Engineer: How does a small helical binder cover an exposed hydrophobic patch while accommodating the charged side chains around it? The target is a Pseudomonadota response regulator containing a CheY-like receiver domain and an HTH DNA-binding domain.

Target sequence: MSQVNYPIRILLVDDHIVVRAGYRRLIERQSHLQIVAEASNGEIGYQLYIQHQPDVIVMDLSMPGRGGITTIQRLSSRTNKARVLVFSMHEEPIFAEHALLAGASGYITKSSAPEVLVEAIERVAQGEMYLGNDIAQKLALHSVLNNASTGIKNLSTREFEVFRLLAEGLSTTDIAAQLAVSHKTIANYYSQIRQKLNVNNTAELIRLAIRHGIVKI

Starting minibinder, 67 residues: SMEALKRMVRRVIRALSVQEKREVLAELRKGLAAAEASGDDSEDQREQISFMKDAIAFLEEQIRAAQ

Modelled complex:
Amino acid sequence: MSQVNYPIRILLVDDHIVVRAGYRRLIERQSHLQIVAEASNGEIGYQLYIQHQPDVIVMDLSMPGRGGITTIQRLSSRTNKARVLVFSMHEEPIFAEHALLAGASGYITKSSAPEVLVEAIERVAQGEMYLGNDIAQKLALHSVLNNASTGIKNLSTREFEVFRLLAEGLSTTDIAAQLAVSHKTIANYYSQIRQKLNVNNTAELIRLAIRHGIVKI
Amino acid sequence: SMEALKRMVRRVIRALSVQEKREVLAELRKGLAAAEASGDDSEDQREQISFMKDAIAFLEEQIRAAQ
Repeated sequence: MSQVNYPIRILLVDDHIVVRAGYRRLIERQSHLQIVAEASNGEIGYQLYIQHQPDVIVMDLSMPGRGGITTIQRLSSRTNKARVLVFSMHEEPIFAEHALLAGASGYITKSSAPEVLVEAIERVAQGEMYLGNDIAQKLALHSVLNNASTGIKNLSTREFEVFRLLAEGLSTTDIAAQLAVSHKTIANYYSQIRQKLNVNNTAELIRLAIRHGIVKI
Repeated sequence: SMEALKRMVRRVIRALSVQEKREVLAELRKGLAAAEASGDDSEDQREQISFMKDAIAFLEEQIRAAQ
């Protein structure tokens, strides 16, 4: 049985032209890999996914609202078999956890050796889950050492995005504008986040975010 | 972080052949010219321009070293 059509058709989503140019050359060395489209953000990436029907989507998470975990969830909720490989600067296991819960088929860090990206694309195209060795190790340690205070993994995709932006110090007005939702919607997310994380105020929320490496001081 | 992105890009560039380096260099020069002509002076755009300039300089150095 054929496992995947050749060449493997790839959509590359990253907001940095330098990153795309470099990785395009590495990917294109492989005659069995073909980049069929590139996008600078998640919204364009979603539209190009519909248009090109790639086998694998290589997606950056570096900025909220551009190609983030919400885009993964949108892609995964379609009836097709979108295979999203996350390629991220975020090395903290909680980011990988949320990406995987949203439906990602793999997660590797940009600190990985360049050859890891090609391997991950091949494995994900074959239907395998691929985790970079460093992130897989951190996820295993996180699950062993983490006792009961991991309400963060129970946040919905949108709640996690709001949580991160709150912890970074954005006002509810700024968050509402960035996510294109009403102030009431942000207030509802904040209430749900406080409940799920068992925190009473923004200071407790920020301390939790720092403890889990979601924001840096 | 931008520093980590620069390190990653430099690892990729080192792995390219001289011809591939020349191709990326031409592409980034075109992209830089387009970015500078766009009139977009946002902080995001300035960061993209700075990143392209850094990568161009590193490619030029790598190509010269290979000759």

Analyst: Every structure and binding outcome here is a computed prediction, not an experimental measurement.

Engineer: The first round is E23W. Binder Glu23, in helix 2, forms a salt bridge with target Arg25. Will tryptophan let the binder engage more strongly?

Analyst: No, less strongly, the prediction says, and the starting design stays. The variant has no reliable placement, but losing the charge pair is a plausible cause.

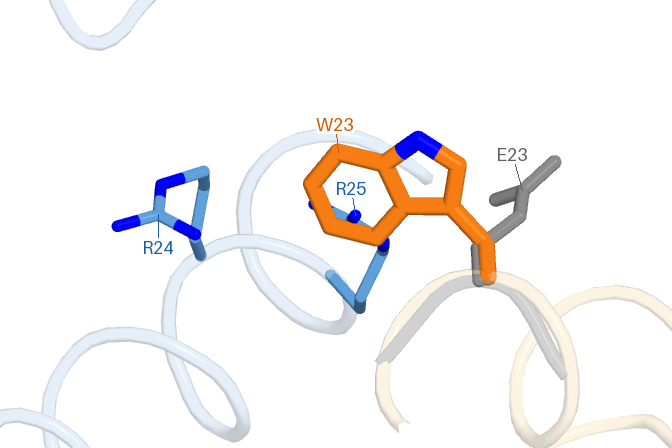
E23W overlaid on the earlier pose, with the old side chain gray, the new one orange, and target Arg24 and Arg25 blue. Each close-up shows one of several predicted models, with close polar atoms joined by dashes; the discussion ignores those that don't recur across predictions.

Engineer: Binder Gln48, in helix 3, hydrogen-bonds to the backbone of target Asp15 and rests against His16. How would you classify Q48S?

Analyst: As affinity-reducing in the model, so Gln48 stays. The bound arrangement is uncertain, though serine is probably too short to reach that backbone.

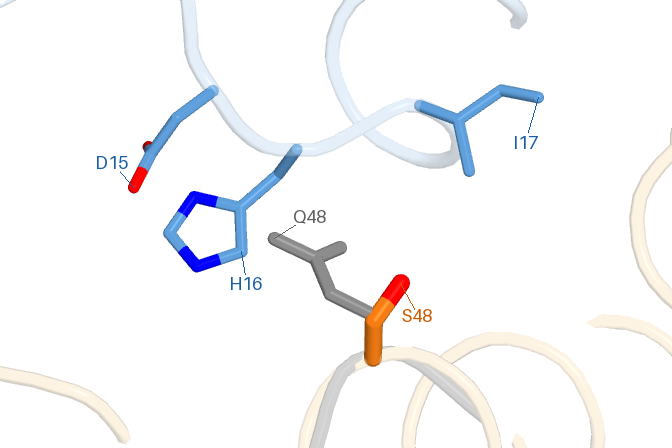
Q48S overlaid on the earlier pose, beside target Asp15, His16 and Ile17.

Engineer: Binder Leu28, in helix 2, lies against target Val18. Which binds more strongly, L28V or the starting design?

Analyst: The variant is predicted stronger and becomes the best design so far. Valine still meets Val18. Elsewhere, binder Glu20 shifts its packing from target Arg29 to Arg25, binder Glu27 nears the like-charged target Glu38, and binder Phe51 and Met52 lose target Val19 and Val18, respectively. These shifts don't clearly explain the gain.

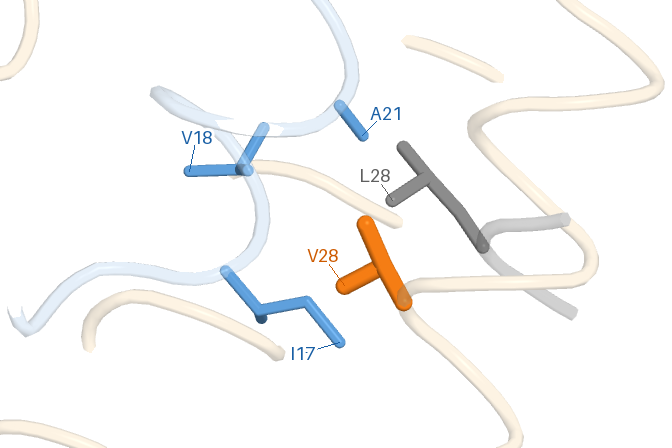
L28V beside target Ile17, Val18 and Ala21.

Engineer: Binder Ala4, in helix 1, just grazes target Met89. Does A4F leave binding intact?

Analyst: No, it impairs predicted binding, so alanine stays. No dependable pose emerges; there may be too little room for a ring.

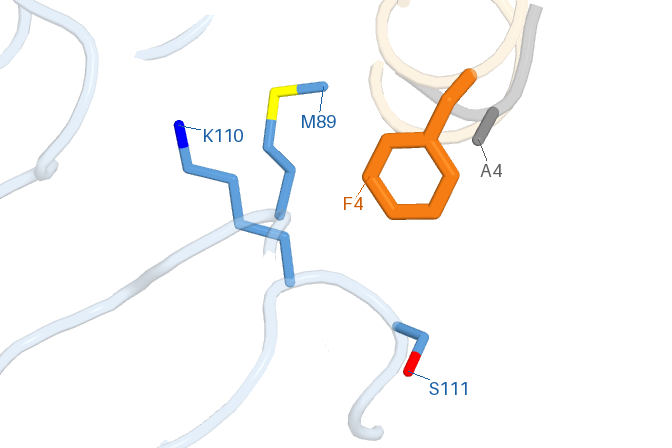
A4F beside target Met89, Lys110 and Ser111.

Engineer: E23A removes the binder carboxylate that pairs with target Arg25. Does that hurt or help?

Analyst: It hurts modelled binding badly and is dropped. The variant cannot be placed with confidence. Since a small replacement suffers as well as a bulky one, the missing polar interaction seems likelier than crowding to be the cause.

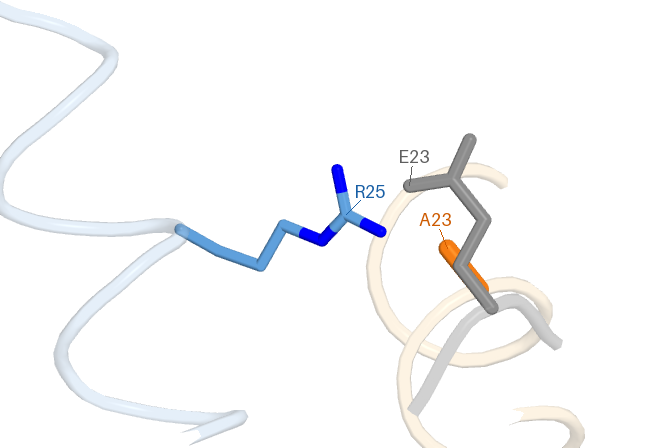
E23A beside target Arg25.

Engineer: Binder Phe51, in helix 3, leans on target His16. Is F51L a good or bad idea?

Analyst: Good: computed affinity rises, and the mutation is kept. Leucine also touches His16, so the contacts leave the gain unexplained.

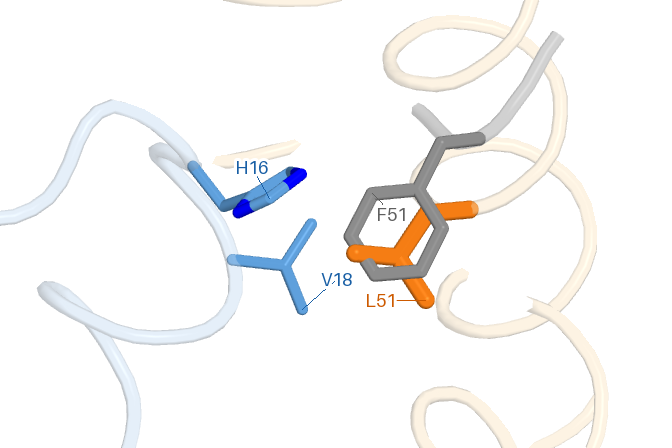
F51L beside target His16 and Val18.

Engineer: E23K reverses the binder's charge in the salt bridge to target Arg25. Will it engage more strongly?

Analyst: No, weaker binding is expected, and glutamate stays. Lysine lies along Arg25, bringing positive charges together, and binder Met52 loses target Ile17. Repulsion in place of attraction is the likely cost.

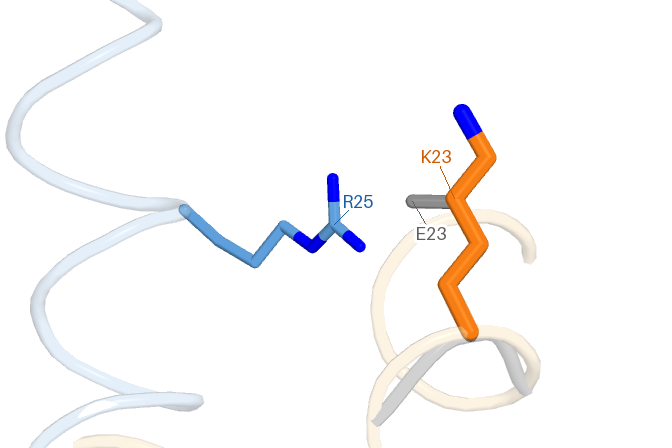
E23K beside target Arg25.

Engineer: Binder Val12, in helix 1, sits against target Gly22 and Tyr23. Is V12A affinity-enhancing, affinity-reducing or neutral?

Analyst: Sharply affinity-reducing, by prediction, so it is discarded. There is no trustworthy pose. Glycine has no side chain, and alanine probably leaves the space above Gly22 underfilled.

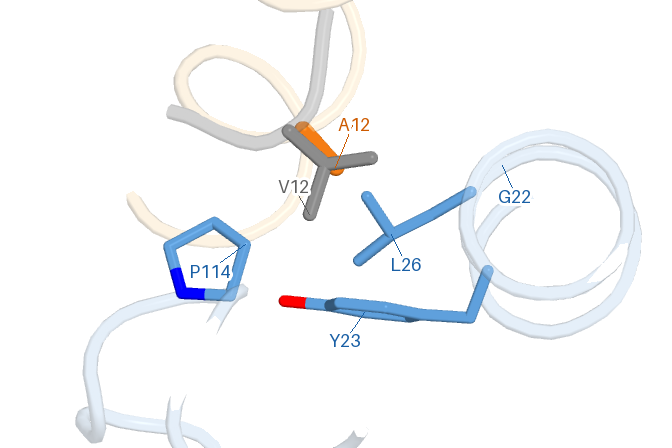
V12A beside target Gly22, Tyr23, Leu26 and Pro114.

Engineer: Binder Asp44, in helix 3, has no lasting contact with the target. How does D44Y rank against the best design so far?

Analyst: The variant appears stronger in the model and is carried forward. Tyr44 hydrogen-bonds to target Asp15 and lies against Pro64. Its ring plausibly adds packing while delivering a hydroxyl to a residue that aspartate would tend to repel.

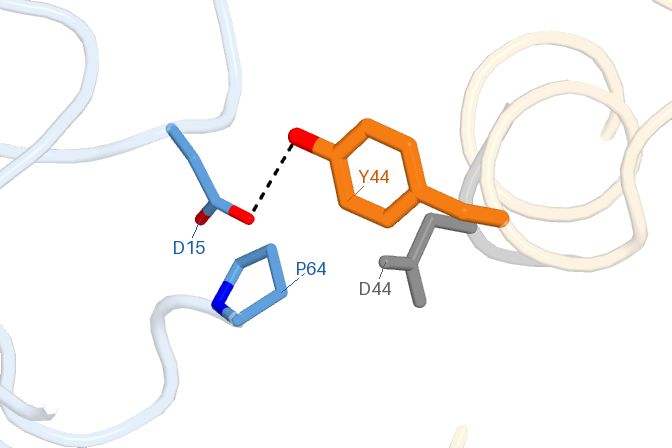
D44Y beside target Asp15 and Pro64.

Engineer: Q48V replaces the binder glutamine that hydrogen-bonds to the backbone of target Asp15. Is binding left intact?

Analyst: No, predicted binding suffers, so Gln48 remains. Valine only brushes Asp15 and His16, and binder Arg11 loses its packing against target Ser111. Together with serine, this suggests the position needs both reach and a hydrogen-bond donor.

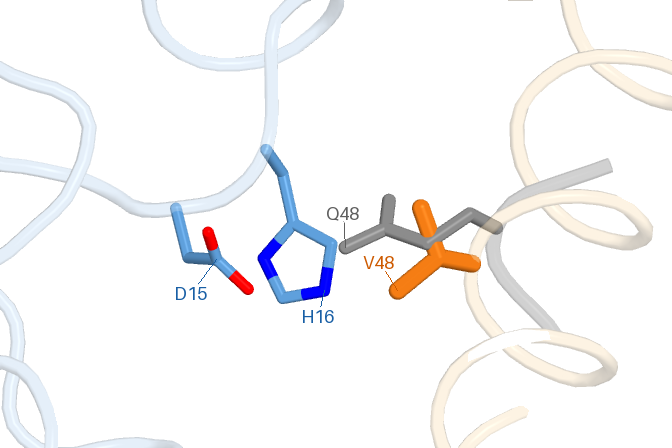
Q48V beside target Asp15 and His16.

Engineer: V12L enlarges the binder side chain over target Gly22 and Tyr23. Does it hurt or help?

Analyst: It helps computed binding and is adopted. Leu12 keeps both contacts and adds target Val19 and Leu26. Binder Leu16 gains target Gly22, while binder Met8 loses target Val19 and Tyr23, and binder Arg11 loses a hydrogen bond to the backbone of target Ser112. Fuller hydrophobic coverage apparently outweighs those losses.

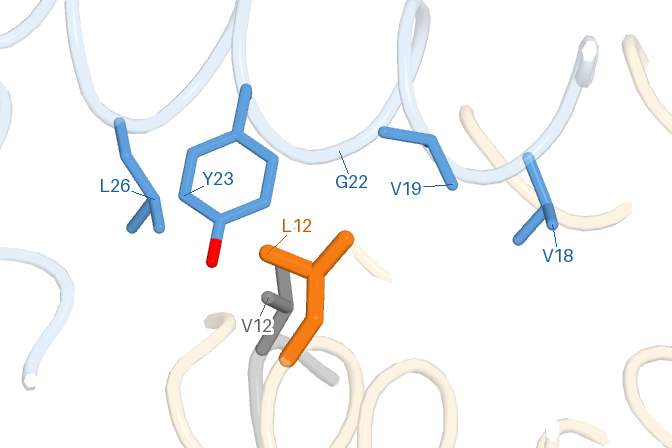
V12L beside target Val18, Val19, Gly22, Tyr23 and Leu26.

Engineer: Binder Arg11, in helix 1, now hydrogen-bonds to the backbone of target Lys110. R11E: good idea or bad?

Analyst: Neither, really. Predicted binding holds steady, and arginine stays. Glutamate makes no persistent contact, which suggests that the hydrogen bond contributes little.

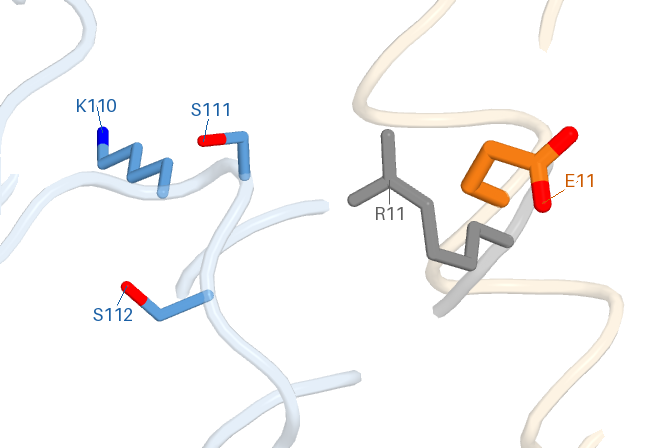
R11E beside target Lys110, Ser111 and Ser112.

Engineer: E23D shortens the binder side chain paired with target Arg25. Will that strengthen engagement?

Analyst: No, it is modelled to bind about as strongly, so Glu23 remains. Aspartate keeps the salt bridge and nestles against Arg25, whose flexibility may accommodate either length.

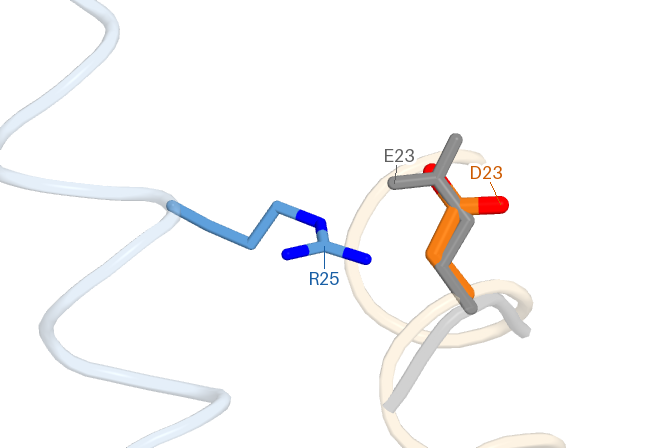
E23D beside target Arg25.

Engineer: Binder Val28 touches target Val18, and V28L restores the starting residue. How does it classify?

Analyst: Neutral in the predictions, so valine stays. Leucine contacts target Ile17 and Val18, while binder Leu51 loses Val18, perhaps an even trade. Valine's earlier advantage may depend on the surrounding residues, which have since changed.

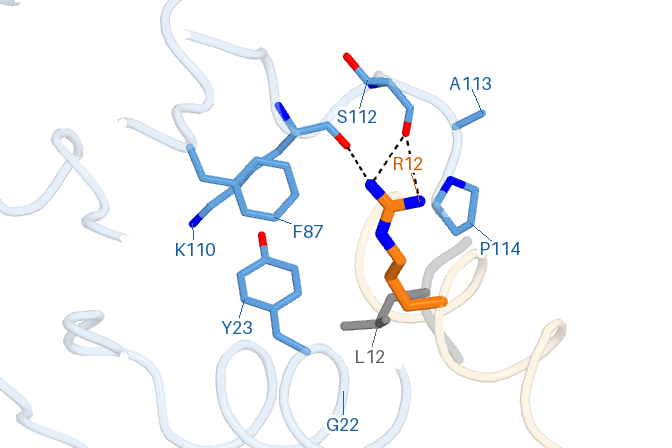
L12R beside target Gly22, Tyr23, Phe87, Lys110 and Pro114.

Engineer: Take L12R, which comes just before that reversal in the series and starts from the same design. Binder Leu12 covers target Val19, Gly22, Tyr23 and Leu26. Which is stronger, this variant or the best design so far?

Analyst: The best design so far, by a wide predicted margin, so leucine stays. The variant has no convincing bound pose. Arginine probably forces a bulky, charged group onto a nonpolar surface.

For comparison, the V28L exchange keeps its side chain nonpolar.

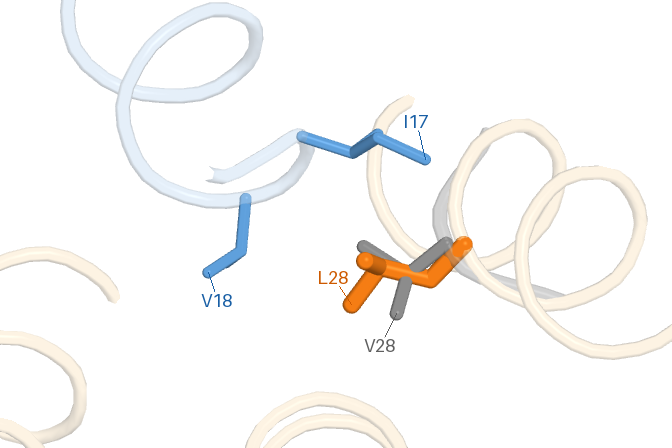
V28L beside target Ile17 and Val18.

Engineer: E23Q swaps the binder carboxylate paired with target Arg25 for a neutral amide. Does binding survive intact?

Analyst: Yes, essentially untouched in the model, and glutamate is retained. Glutamine hydrogen-bonds to Arg25 and rests against it, while binder Leu16 loses target Gly22. Across the substitutions here, accepting a hydrogen bond seems to matter more than carrying a charge, although the background designs differ.

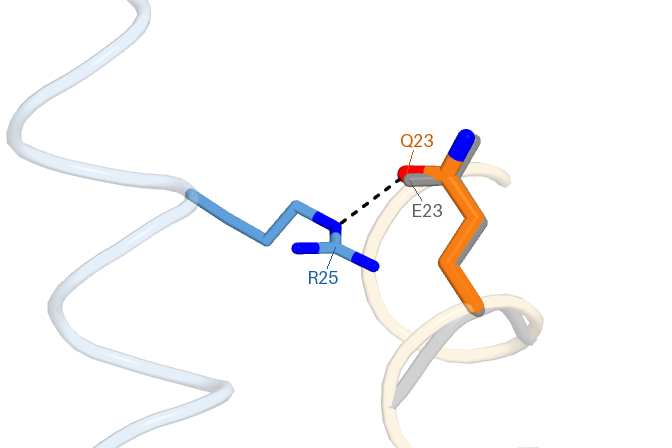
E23Q beside target Arg25.

Engineer: Binder Ser1, at the nonhelical start of the chain, only skims target Lys216. Does S1R hurt or help?

Analyst: Neither, by prediction, so serine stays. Arginine finds no stable partner, probably because this end is peripheral to the interface.

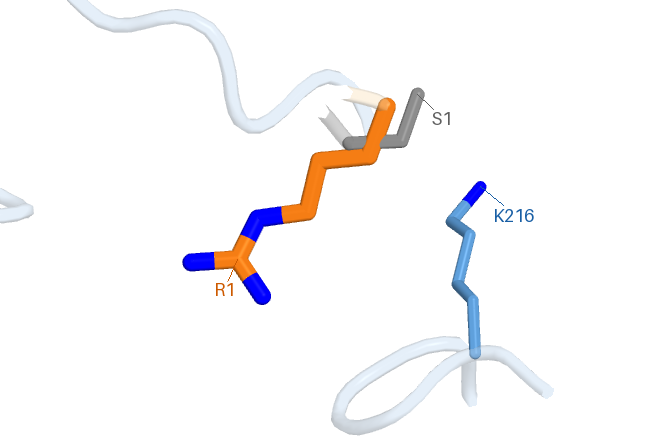
S1R beside target Lys216.

Engineer: Binder Val9, in helix 1, presses on target Val18. Is V9I a good or bad idea?

Analyst: Neither; expected binding holds level, and valine remains. Isoleucine adds target Val19, but binder Leu51 loses target His16 and Val18, so the changes may cancel.

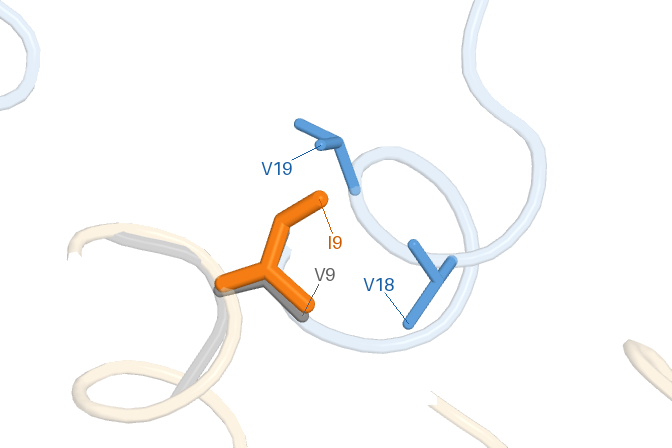
V9I beside target Val18 and Val19.

Engineer: Which design is best overall?

Analyst: L28V/F51L/D44Y/V12L, which is predicted to bind far better than the start and has a confidently modelled interface.

Its sequence: SMEALKRMVRRLIRALSVQEKREVLAEVRKGLAAAEASGDDSEYQREQISLMKDAIAFLEEQIRAAQ

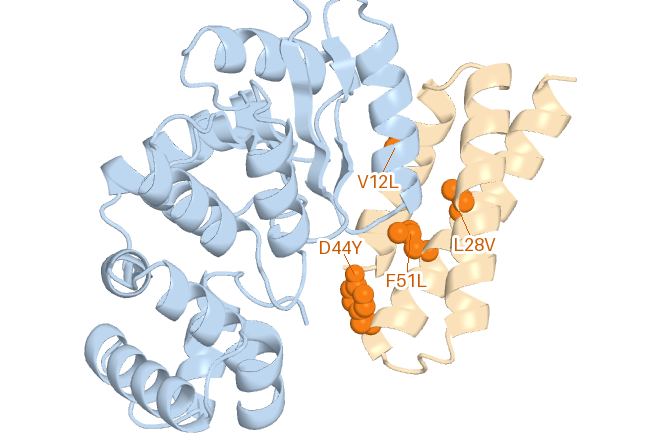
The whole final complex, with the target pale blue, the binder pale orange, and side chains that differ from the start as orange spheres.

Engineer: What does this target want from a binder?

Analyst: The predictions favor a hydrophobic center with polar partners around it. At binder position 12 they prefer leucine, spanning target Val19, Gly22, Tyr23 and Leu26. Around target Val18 they favor aliphatic binder residues: leucine at 51, valine or isoleucine at 9, and valine at 28, where leucine does about as well in the final background.

At target Asp15, they favor binder Gln48 for the backbone hydrogen bond and binder Tyr44, which also covers target Pro64. Target Arg25 is best met by a hydrogen-bond acceptor at binder position 23, whether glutamate, aspartate or glutamine. Binder positions 1 and 11 tolerate the mutations tried.

In the binder, the predictions argue against alanine or arginine at 12, tryptophan, alanine or lysine at 23, serine or valine at 48, and phenylalanine at 4.